Q: How does a small protein grip a surface where greasy side chains lie among acids and bases, when covering a charge costs it its water? The target is an extradiol dioxygenase from Rugosimonospora, and the binder is an 87-residue minibinder.

Target: MVDLKLYGIRLRVNEPGRPFRFYRDAMGLTSRAGREDEEFALFVDSEGTGVELVSHREDRQDAAQGRPADHTTLIFDTTNVHDKLSALREWGAEVVDEPTDIVPLGVRIARLRDPAGNLIELRQKLT

Starting binder: DVTVKLTNDGGKTKLSGDLSELVDQLDEDALYQIARFWYYFSKQKGKNYSAKVSLRTDDDGRELKVHLKNLDSDDSASFTVRRDLIR

A: It needs nonpolar contact and partners for the charges it covers. The starting design relies mainly on its second helix and fifth strand. All structures and binding effects here are predicted, not measured.

Q: What do the binder replacements F41I and K65E do?

A: Predicted affinity falls sharply. Helical Phe41 rests against target His56, and Lys65, in the fourth strand, grazes target Glu38. The candidate has no reliable pose, so a lost ring and repulsion between acids are only possible causes.

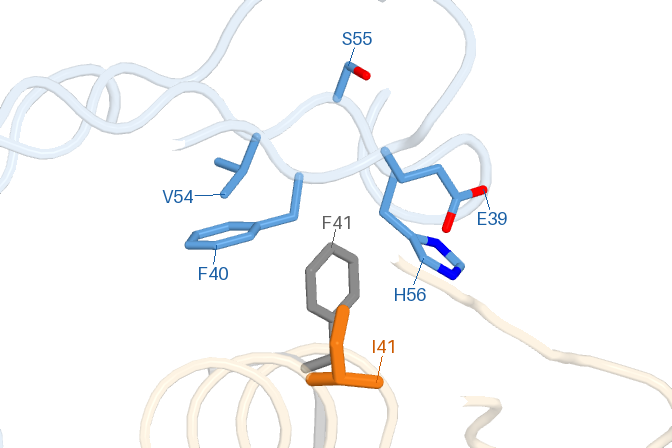
F41I near target Phe40, Val54 and His56, with the old side chain gray, the new orange and target residues blue. In every panel, a dashed line is a polar contact in that particular model; some don't hold up in repeat predictions, and the text doesn't count them.

Q: And D29K with D75A?

A: This candidate scores far below the working design, still the starting one. Helical Asp29 forms a salt bridge with target Arg32, and loop residue Asp75 hydrogen-bonds to target His56. Neither replacement can keep that bond, though no dependable complex emerges.

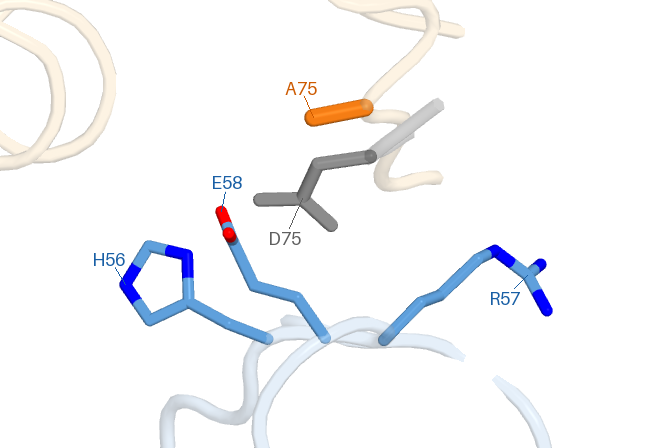
D75A laid onto the earlier pose, near target His56, Arg57 and Glu58.

Q: What about K47M and R56Q?

A: They underperform in silico. Loop residue Lys47 pairs with target Glu58, while binder Arg56, in the third strand, has no lasting partner. Methionine cannot supply that charge, but the candidate's placement is uncertain.

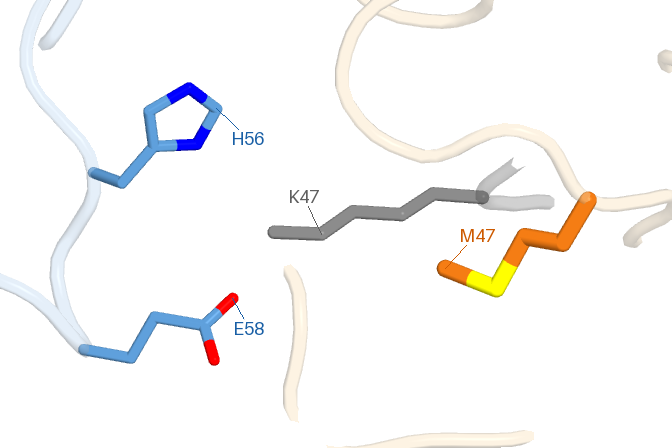
K47M laid onto the earlier pose, near target His56 and Glu58.

Q: How do F41A and F79Y fare?

A: Predicted affinity falls, with no trustworthy pose. Alanine removes the ring beside target His56, and tyrosine adds a hydroxyl where the fifth strand's Phe79 meets target Ala33 and Phe40. Either could weaken nonpolar packing.

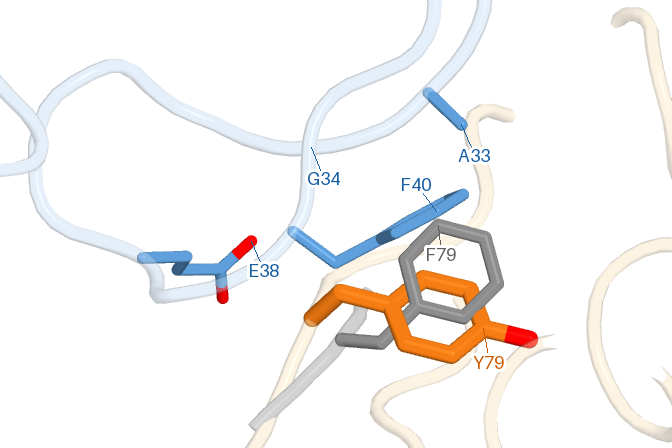
F79Y near target Ala33, Glu38 and Phe40.

Q: What happens with K45Y and R82F?

A: The pair outperforms in silico and enters the working design. In the fifth strand, Arg82's hydrogen bonds to target Ser31 and Gly34 give way to Phe82 lying against target Ala33, Gly34 and Arg35. Helical position 45 has no steady contact either way. Binder Tyr40 also gains target His56. A neutral ring may suit this arginine-flanked patch, though neither replacement is isolated.

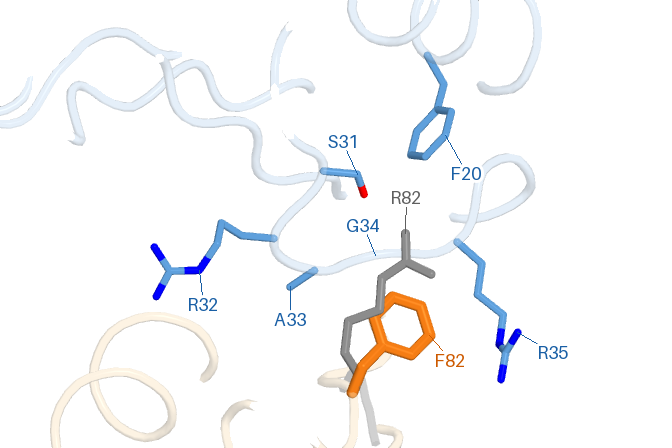
R82F near target Ser31, Ala33, Gly34 and Arg35.

Q: And Y39H with T80R?

A: They score below the working design. Helical Tyr39 covers target Ile102, Ile109 and Arg111, whereas histidine keeps only Ile109. Arg80 retains Thr80's backbone bonds and gains a salt bridge to target Glu38, but sits near target Arg35. Lost packing and repulsion may outweigh the bridge.

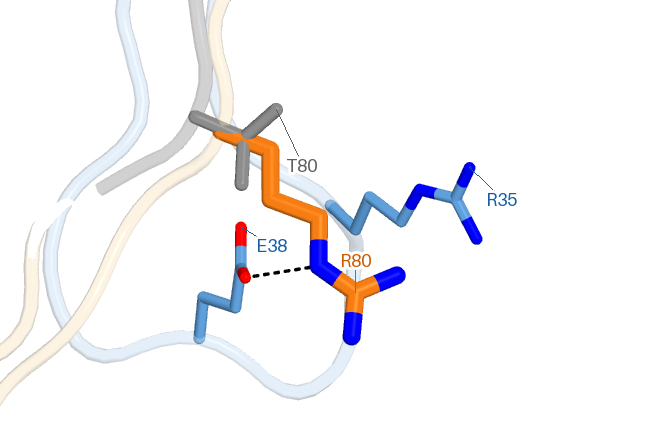
T80R near target Arg35 and Glu38.

Q: What comes of E63F and T80I?

A: Predicted affinity drops steeply. The fourth strand's Glu63 loses its salt bridge to target Arg35, and Ile80 keeps none of threonine's bonds to target Gly34 and Glu38. The binder shifts, suggesting that these polar links help position it.

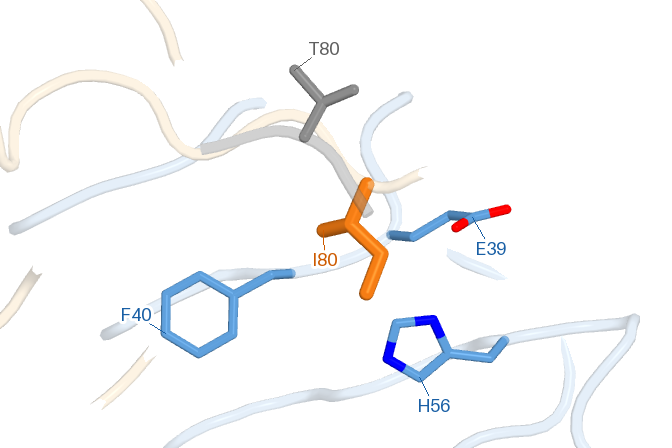
T80I with the old binder laid onto the new pose, near target Glu39, Phe40 and His56.

Q: How about E28P and V81L?

A: They underperform badly in silico, leaving the pose unresolved. Helical Glu28 pairs with target Lys125, and the fifth strand's Val81 brushes target Ala33. Proline removes the charge and may disturb the helix, while leucine generally favors strands less than valine.

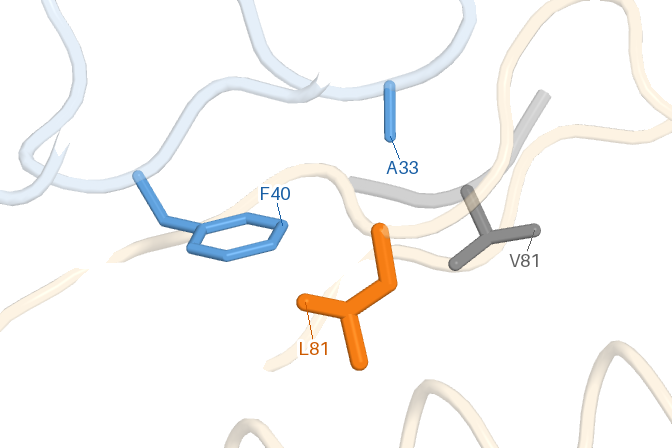
V81L near target Ala33 and Phe40.

Q: And V23N with Q44L?

A: The candidate scores below the working design. First-helix Val23 skims target Pro104 and Leu105, a contact asparagine loses. Second-helix Gln44 leans on target His56, while leucine only grazes target Arg12, Val54 and Arg111. Binder Tyr40 also loses His56, which may matter, although other binder rings reach it.

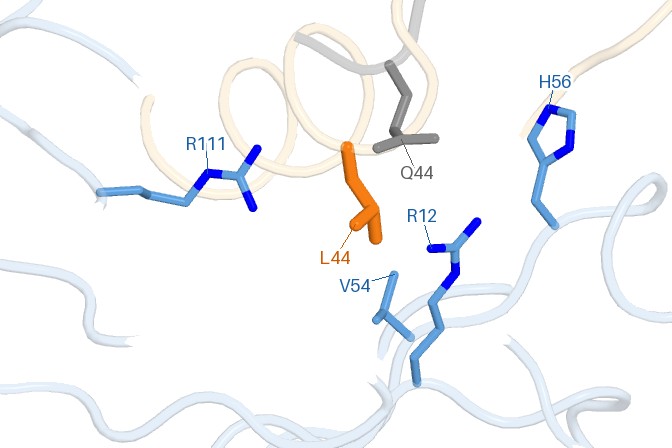
Q44L near target Arg12, Val54, His56 and Arg111.

Q: What do R36T and R56K do?

A: Predicted affinity rises, and both carry forward. Helical Arg36 bonds to target Tyr7 and Glu52 but crowds the like charge of target Arg123. Threonine instead hydrogen-bonds to Arg123. Relieved repulsion plausibly repays the lost salt bridge, though binder position 56, still without a steady contact, changes too.

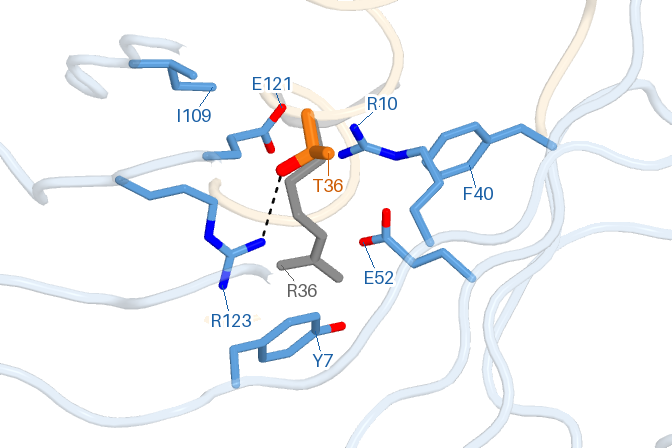
R36T near target Tyr7, Glu52 and Arg123.

Q: What about Y32H and Y40Q?

A: These helix replacements underperform in silico. His32 keeps target Val107 and Arg123 but loses tyrosine's reach to Gln124 and Lys125. Gln40 keeps target Val54 and bonds to Arg111, but gives up Arg10 and His56. The smaller side chains apparently cover too little.

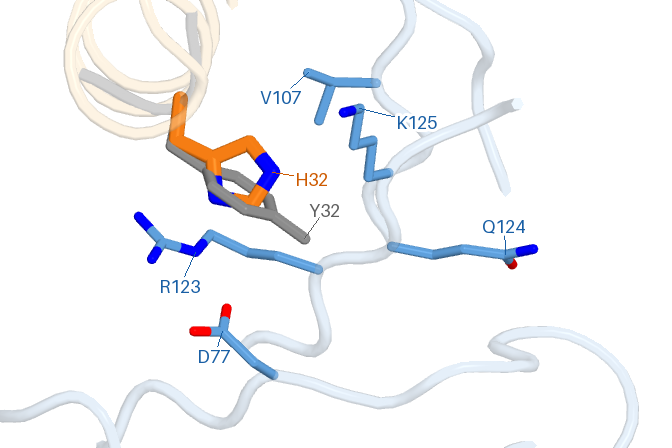
Y32H near target Val107, Arg123, Gln124 and Lys125.

Q: And Q44R with S78D?

A: They score far below the working design. Arg44 meets target His56 as glutamine does, but binder Tyr40 loses it. In the fifth strand, Ser78 hydrogen-bonds to target Glu38 and Glu39, whereas aspartate hardly reaches them, plausibly repelled by their charge.

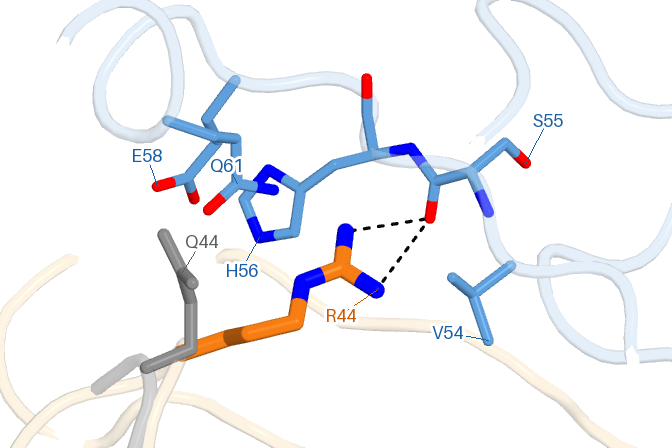
Q44R near target Val54, His56 and Glu58.

Q: How do T13I and Q33L fare?

A: They outperform in silico and join the working design. Helical Gln33 touches target Leu42, and leucine adds target Phe40, a good nonpolar match. Position 13, in the second strand, has no steady contact before or after. Binder Ser78 also gains a backbone bond to Phe40. The credit stays with the pair.

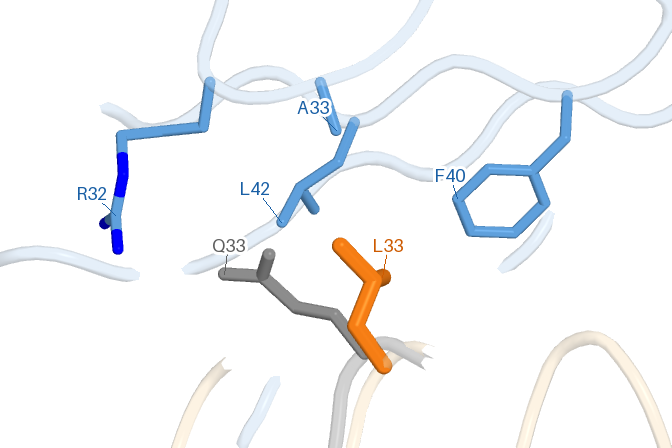
Q33L near target Phe40 and Leu42.

Q: What happens with R62P and S78T?

A: Predicted affinity falls. Thr78 lacks serine's hydrogen bond to target Glu38, and its backbone pairs with target Glu39 instead of Phe40. Position 62 has no steady contact either way, but proline may strain the fourth strand.

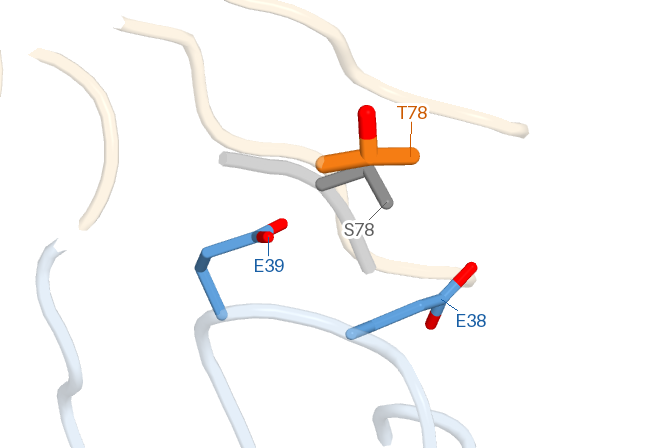
S78T near target Glu38 and Glu39.

Q: And Y40W with V81I?

A: The candidate underperforms by a wide margin in silico. Trp40 keeps target Arg10 and Val54 but loses tyrosine's packing and hydrogen bond with His56. Ile81 only brushes target Ala33, where valine sits firmly. Extra bulk seems to fit poorly, though the blame cannot be divided.

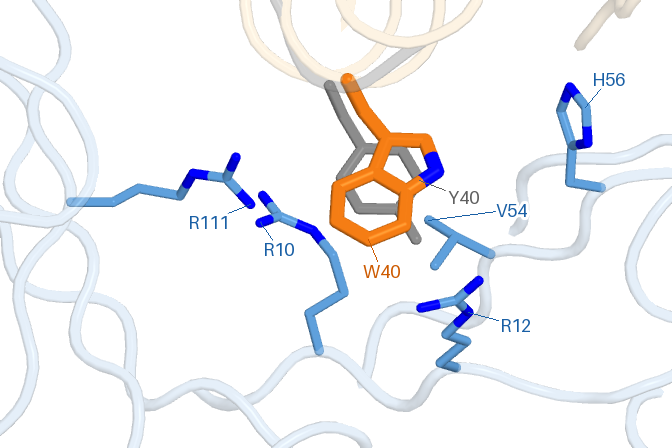
Y40W near target Arg10, Val54 and His56.

Q: What about Y39E and K43E?

A: Predicted affinity falls a long way. Glu39 trades tyrosine's packing on target Arg111 for a salt bridge, while helical Glu43 loses lysine's bridge to target Asp97. Both new acids lie near Asp97, so repulsion is a likely cause.

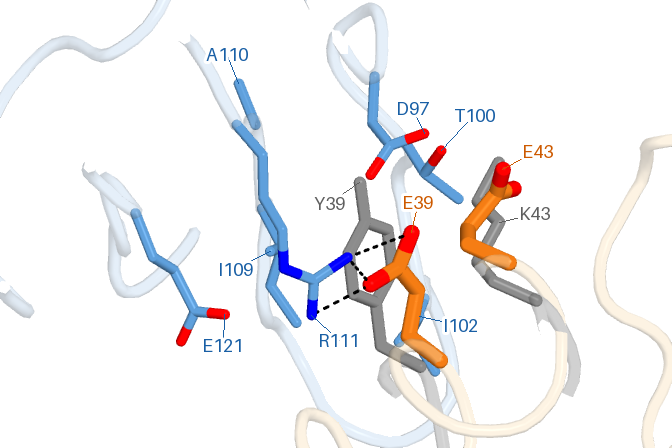
Y39E and K43E near target Asp97, Ile109 and Arg111.

Q: Which design is best overall?

A: The one carrying T13I, Q33L, R36T, K45Y, R56K and R82F. It scores far above the start, with a confidently predicted interface.

Final binder: DVTVKLTNDGGKIKLSGDLSELVDQLDEDALYLIATFWYYFSKQYGKNYSAKVSLKTDDDGRELKVHLKNLDSDDSASFTVFRDLIR

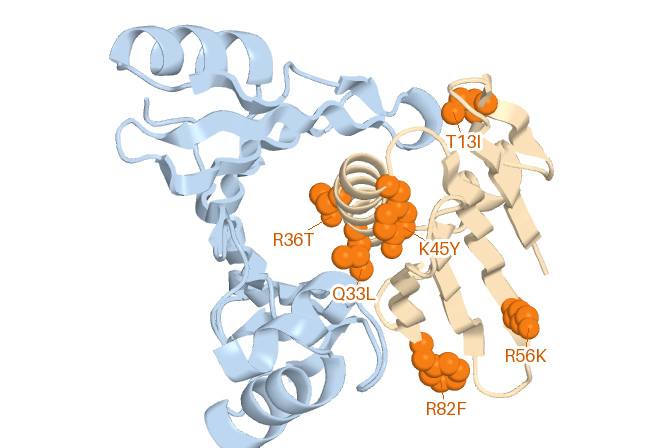
The final complex, with the target pale blue, the binder pale orange and side chains that differ from the start as orange spheres.

Q: What does this target want from a binder?

A: The predictions favor an aromatic helix face: binder Tyr32 by target Val107 and Lys125, Tyr39 over target Ile109 and Arg111, and Tyr40 and Phe41 around target Val54 and His56. Nonpolar Leu33, Phe37 and Phe79 cover target Phe40. Along the strand, binder Ser78 and Thr80 supply small hydrogen-bonding groups for target Glu38, and Val81 fits target Ala33. Binder Lys43 and Glu63 offer opposite charges to target Asp97 and Arg35.

They also favor a small neutral residue at binder position 36 and phenylalanine at 82, although neither is a listed anchor of the final interface. They disfavor acids facing target Asp97 or Glu38, shrinking the helix's rings, and enlarging binder positions 40, 78, 80 or 81. Because replacements come in pairs, each single-position preference remains an inference.